A lysine at the tip of a β-hairpin, the position that typically carries the cofactor in lipoyl domains, was the most distinctive residue of the site. The target was a lipoyl-binding domain-containing protein from Spirochaetia, and the binder was an antibody Fv. All structures and outcomes came from a structure prediction model rather than from measurement, and real binding may differ.

Target sequence: MAREIPLMVPDIGDAEKIEVVGWNVEEGTQVDESQELCELVTDKAAFPLESPEKGVLKTILKKSGESVNVGDTLAILETP

Starting design: VH: QITLKESGPTLVKPTQTLTLTCTFSGFPRGIIFGVISWIRQPPGKALEWLASILSNGRKVYNPSLKSRLTVTKDTSKNQVVLTMTNMDPVDTATYYCARQVKTYLAYWGQGTLVTVSS VL: DIQMTQSPSSLSTSVGDRVTITCRASQDIDDDLAWYQQKPGKAPKLLIYDADTLQSGVASRFSGSGSGTDFTFTISSLQPEDVATYFCQQNDKFRITFGQGTKLEIK

Residues were numbered sequentially along each chain, not by an antibody scheme. Initially, target Lys44 formed a salt bridge with light Asp32 and lay against light Phe94. Heavy Arg99 paired with target Glu36, heavy Ser55 hydrogen-bonded to target Glu39, and heavy Lys102 shared a backbone hydrogen bond with target Ala46. Each trial was compared with the working design, the best up to that point.

Trial 1 introduced heavy G30R in CDR-H1, where the glycine had grazed target Asn24. The mutation was predicted to be neutral and was not kept. The arginine only brushed target Trp23 and Asn24, apparently finding no partner for its charge.

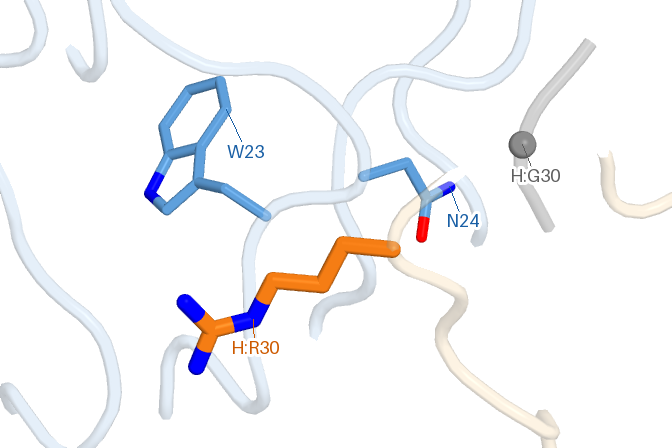
Heavy G30R near target Trp23 and Asn24, with the old binder laid onto the new pose (old side chain gray, new orange, target blue). These views use one predicted model apiece and draw its polar contacts as dashes; the text counts only contacts that most of the models share.

Trial 2 combined heavy I32Y/L54F. In CDR-H1, Ile32 had rested on target Asn24, Glu36, Leu37 and Cys38, while Leu54 in CDR-H2 had just reached target Val41. Predicted affinity fell sharply. No reliable pose emerged; the two rings may have crowded the interface, but their effects could not be separated.

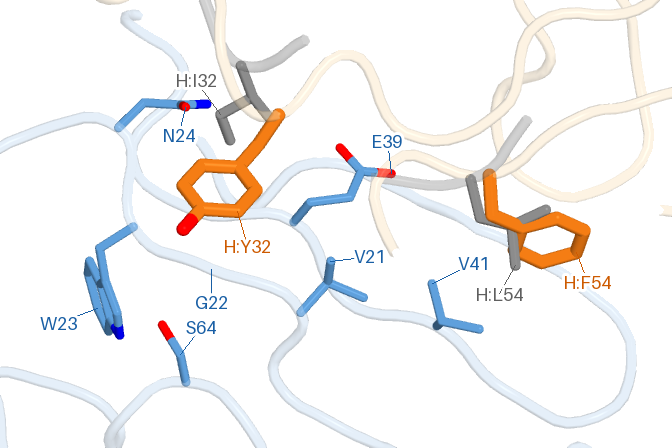
Heavy I32Y/L54F with target Val21 to Asn24, Glu39, Val41 and Ser64.

In trial 3, heavy V35K replaced a CDR-H1 valine in marginal contact with target Glu39 and Ala46. The variant was expected to be a much weaker binder. It could not be placed with confidence, possibly because a long, charged side chain did not fit at the base of the loop, despite the nearby glutamate.

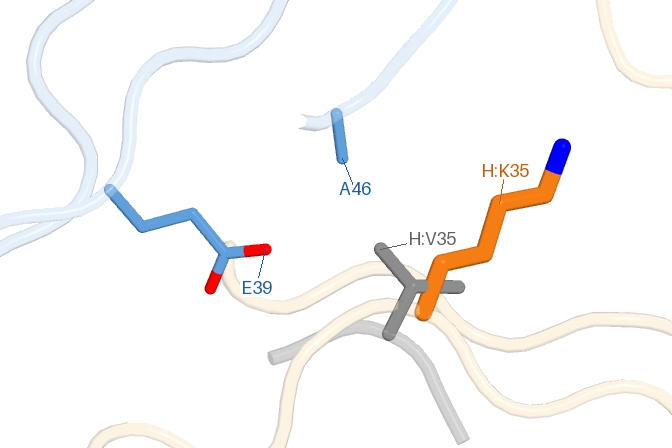
Heavy V35K beside target Glu39 and Ala46.

Trial 4, heavy I32L/G34S, altered the isoleucine lying on target Asn24 and Glu36 to Cys38, and a glycine that skimmed target Glu39. It scored about level with the working design and was set aside. The pose shifted, leaving Leu32 faintly touching target Val21 and Ser34 without a steady partner. New packing may have compensated: heavy Phe33 met target Gly22 and Trp23, and heavy Val35 met target Ala46.

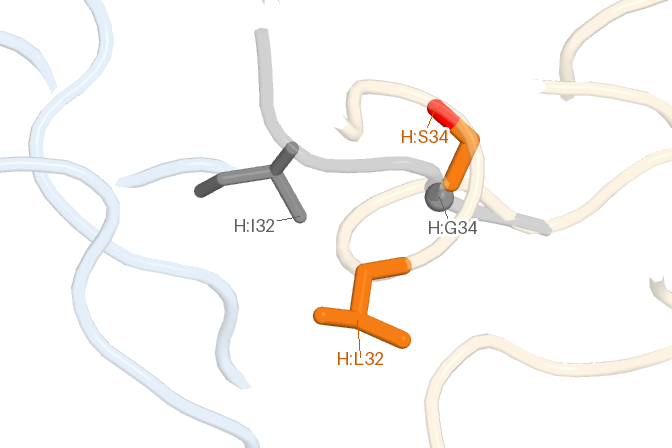
Heavy I32L/G34S, with the old binder laid onto the new pose.

Trial 5 placed light K93Y in CDR-L3, where the lysine had made glancing contact with target Asp43 and Lys44. Predicted affinity rose, and the mutation was carried forward. Tyr93 packed against both residues, probably giving the hairpin tip a broad surface while removing a positive charge near target Lys44. The gain came despite light Asp30 now lying near the like-charged target Asp14.

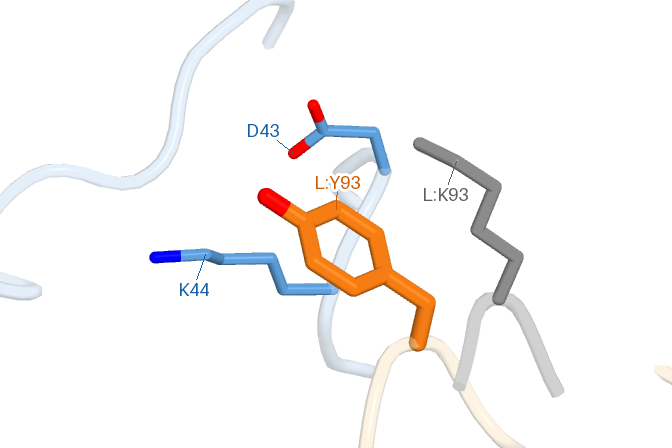
Light K93Y beside target Asp43 and Lys44.

Trial 6 paired heavy G34N with light Y93H, changing the glycine bordering target Glu39 and the tyrosine on target Asp43 and Lys44. The pair was predicted to bind worse. Both new residues retained those contacts, but heavy Ile32 left target Cys38 and Glu39 as heavy Phe33 settled on target Gly22 and Glu39. Either this rearrangement or the smaller histidine ring could have been responsible.

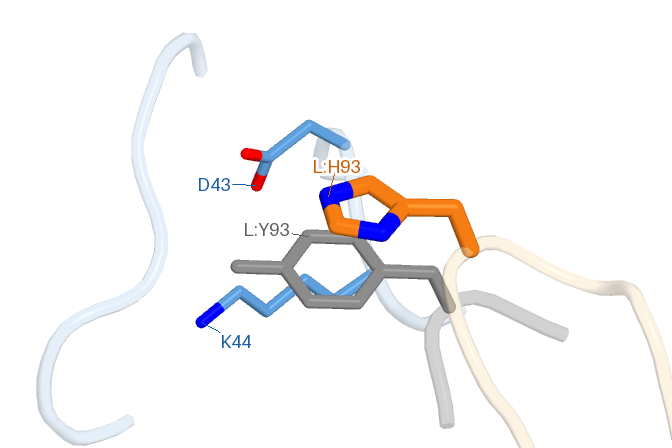
Light Y93H beside target Asp43 and Lys44.

In trial 7, heavy I32S replaced a residue that by then contacted target Asn24, Glu36, Cys38 and Glu39, with a backbone hydrogen bond to Glu36. The variant scored below the working design. Serine held no stable contact, and heavy Ile31 lost its backbone hydrogen bond to target Asn24. Heavy Phe33 gained packing on target Gly22 to Asn24, seemingly too little to make up for a small, polar neighbor.

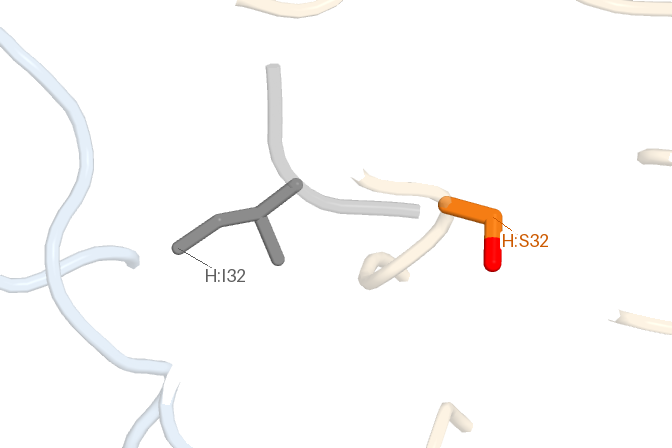
Heavy I32S, with the old binder laid onto the new pose.

Trial 8 tested heavy I31V/R99Y. The Ile31 backbone had bonded to target Asn24, and Arg99 in CDR-H3 had formed the salt bridge with target Glu36. The combination was predicted to be strongly deleterious. No dependable pose was found. Loss of the charge pair was a plausible cause, although neither mutation was tested alone.

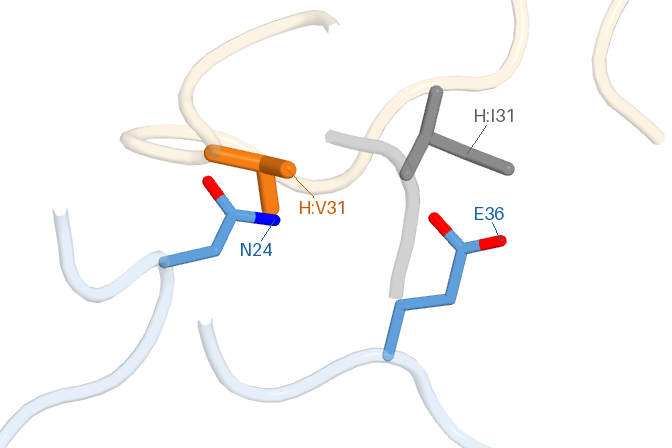
Heavy I31V near target Asn24 and Glu36, with the variant laid onto the earlier pose.

Trial 9 made heavy I31K, at the residue whose backbone bonded to target Asn24. This variant was expected to be a stronger binder and became the working design. Lys31 lay against Asn24, while heavy Ile32 took over the backbone hydrogen bond and exchanged its contact with target Cys38 for one with target Gly22. The benefit probably reflected a reseated loop, since no new salt bridge appeared.

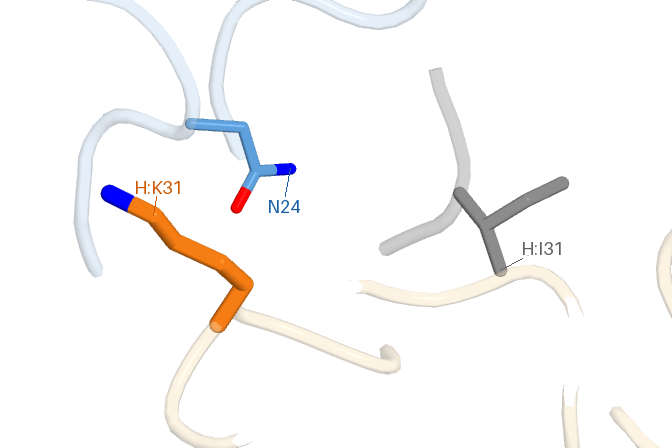
Heavy I31K beside target Asn24, with the old binder laid onto the new pose.

Trial 10 joined heavy G34I to light F94S. The glycine had skimmed target Glu39, and the CDR-L3 phenylalanine had covered target Lys44 and Ala45. The variant scored far below the working design. Its pose was uncertain; added bulk in CDR-H1, removal of the ring at the hairpin, or both might have unsettled it.

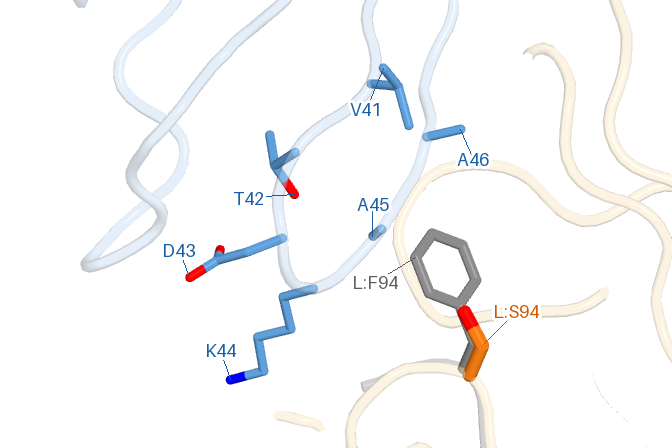
Light F94S with target Val41 to Ala46.

In trial 11, heavy N56Y accompanied light F94I. Asn56 in CDR-H2 had lightly touched target Glu19, Val21 and Val41, while Phe94 had lain on target Lys44 and Ala45. Predicted affinity fell steeply. With no trustworthy pose, the cause remained open, though a β-branched isoleucine may have been a poor substitute for a flat ring.

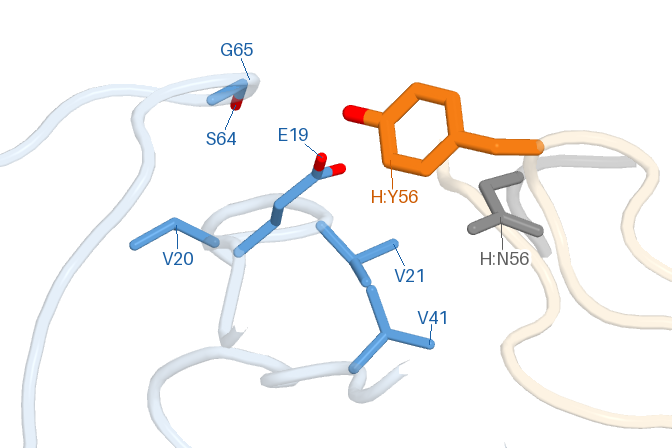
Heavy N56Y with target Glu19 to Val21, Val41, Ser64 and Gly65.

Trial 12, light F94M, changed only the phenylalanine on target Lys44 and Ala45. The variant was predicted to bind much worse. Methionine kept both contacts, while heavy Leu54 gained packing on target Val41 and heavy Ile32 lost its backbone bond to target Asn24. The local contacts did not explain so large a loss, which suggested that the ring's shape or rigidity mattered.

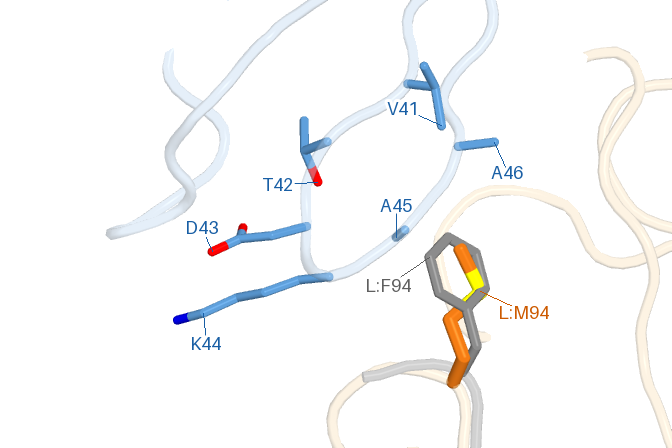
Light F94M with target Val41 to Ala46.

Trial 13, light Y93D/F94L, replaced both rings spanning target Asp43 to Ala45. A large fall in predicted affinity followed. Asp93 only grazed target Lys44, and Leu94 packed on that lysine alone. The pose shifted, taking heavy Ile32 off target Gly22 and Asn24 and bringing heavy Lys31 onto target Val21 and Gly22. Lost aromatic surface and an acid near target Asp43 may both have contributed.

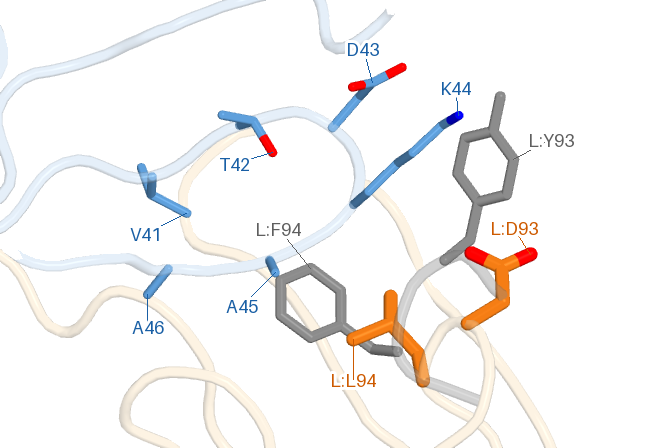
Light Y93D/F94L with target Val41 to Ala46.

Trial 14 introduced heavy V101S in CDR-H3, where the valine had rested on target Pro48. The mutation was predicted to be highly deleterious. Serine lost that contact and merely brushed target Ala46, presumably being too small and polar to cover the nonpolar proline ring.

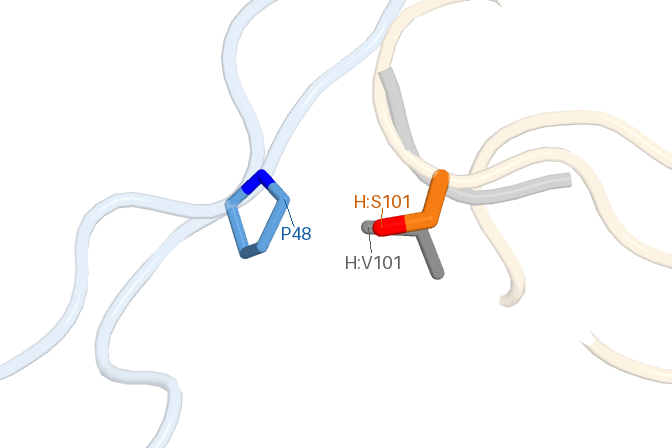
Heavy V101S beside target Pro48.

Trial 15 tested heavy K31M/I32G. Lys31 had contacted target Asn24, and Ile32 had spanned target Val21, Gly22, Asn24 and Glu39, with a backbone bond to Asn24. The result was expected to be a far weaker binder. Neither new residue engaged the target steadily. As with serine, lost bulk at heavy position 32 was a likely factor, though the methionine may have added to it.

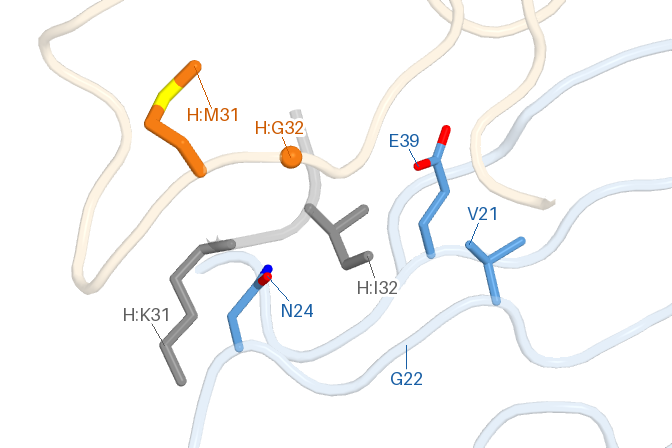
Heavy K31M/I32G with target Val21, Gly22, Asn24 and Glu39.

Trial 16, heavy R29T/I32Y, changed a CDR-H1 arginine with no consistent target contact and the isoleucine on target Val21, Gly22, Asn24 and Glu39. It scored above the working design and was retained. Tyr32 kept those packing partners and added target Trp23, though without the backbone bond to Asn24. Thr29 grazed target Asn24, and heavy Gly34 gained a backbone hydrogen bond to target Glu39.

The broad ring plausibly suited the flat surface around target Gly22, but the two mutations were not separated. Because I32Y was also part of the loss in trial 2, its effect may have depended on its neighbors, or heavy L54F may have caused that loss.

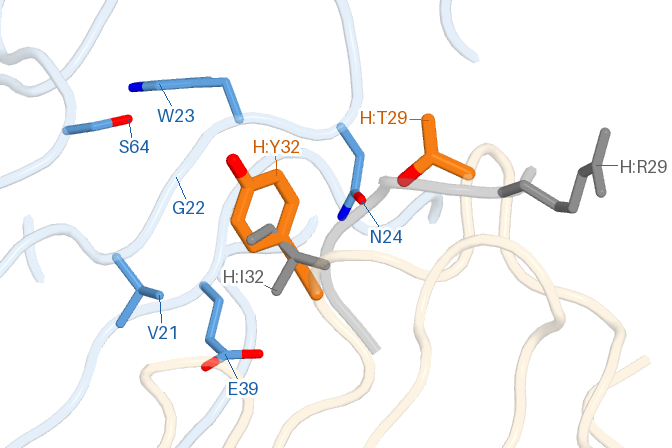
Heavy R29T/I32Y with target Val21 to Asn24, Glu39 and Ser64.

In trial 17, heavy N56K replaced an asparagine in faint contact with target Val21 and Val41. Predicted affinity was essentially unchanged, and the mutation was not adopted. The lysine packed against Val21, but this contact apparently added little.

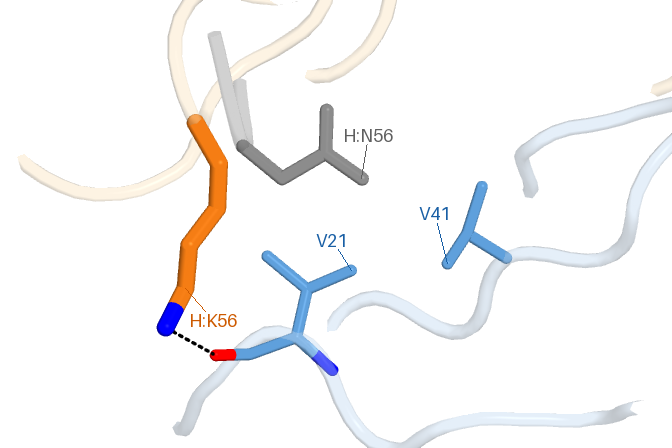
Heavy N56K beside target Val21 and Val41.

The best design overall came from trial 16 and carried heavy R29T/I31K/I32Y and light K93Y. It was predicted to bind far better than the starting design, with moderate confidence in the modelled interface.

Final design: VH: QITLKESGPTLVKPTQTLTLTCTFSGFPTGKYFGVISWIRQPPGKALEWLASILSNGRKVYNPSLKSRLTVTKDTSKNQVVLTMTNMDPVDTATYYCARQVKTYLAYWGQGTLVTVSS VL: DIQMTQSPSSLSTSVGDRVTITCRASQDIDDDLAWYQQKPGKAPKLLIYDADTLQSGVASRFSGSGSGTDFTFTISSLQPEDVATYFCQQNDYFRITFGQGTKLEIK

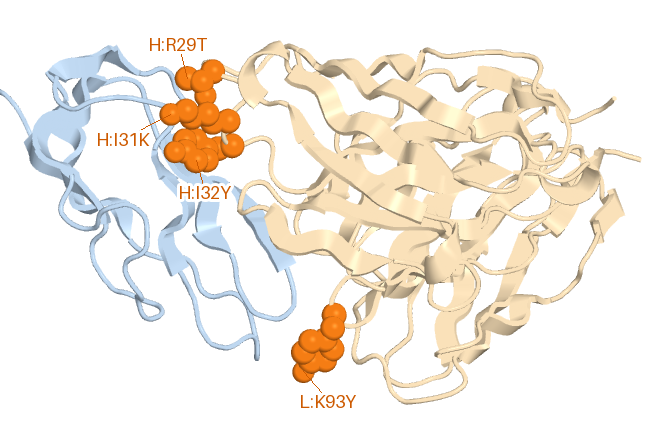
The final complex, with the target pale blue, the binder pale orange and side chains that differ from the start as orange spheres.

Taken together, the predictions favored aromatic side chains on two patches of the target. At the hairpin tip, target Asp43 to Ala45, they preferred light Tyr93 and Phe94, and every variant lacking that phenylalanine scored far lower. Across target Val21 to Asn24 and Glu39, they favored a large side chain at heavy position 32, with tyrosine doing best alongside heavy Thr29 and Lys31. Target Pro48 was better served by nonpolar heavy Val101 than by serine. The best design also held polar links from heavy Arg99 to target Glu36, from heavy Gly34 and Ser55 to target Glu39, and from the heavy Lys102 backbone to target Ala46.

The predictions disfavored small residues at heavy position 32, lysine at heavy position 35 and nonaromatic residues at light position 94. Enlarging heavy Gly34 beyond serine and replacing heavy Leu54 or Arg99 also accompanied predicted losses, though only in paired mutations. Added positive charge at heavy position 30 or 56 brought no expected gain.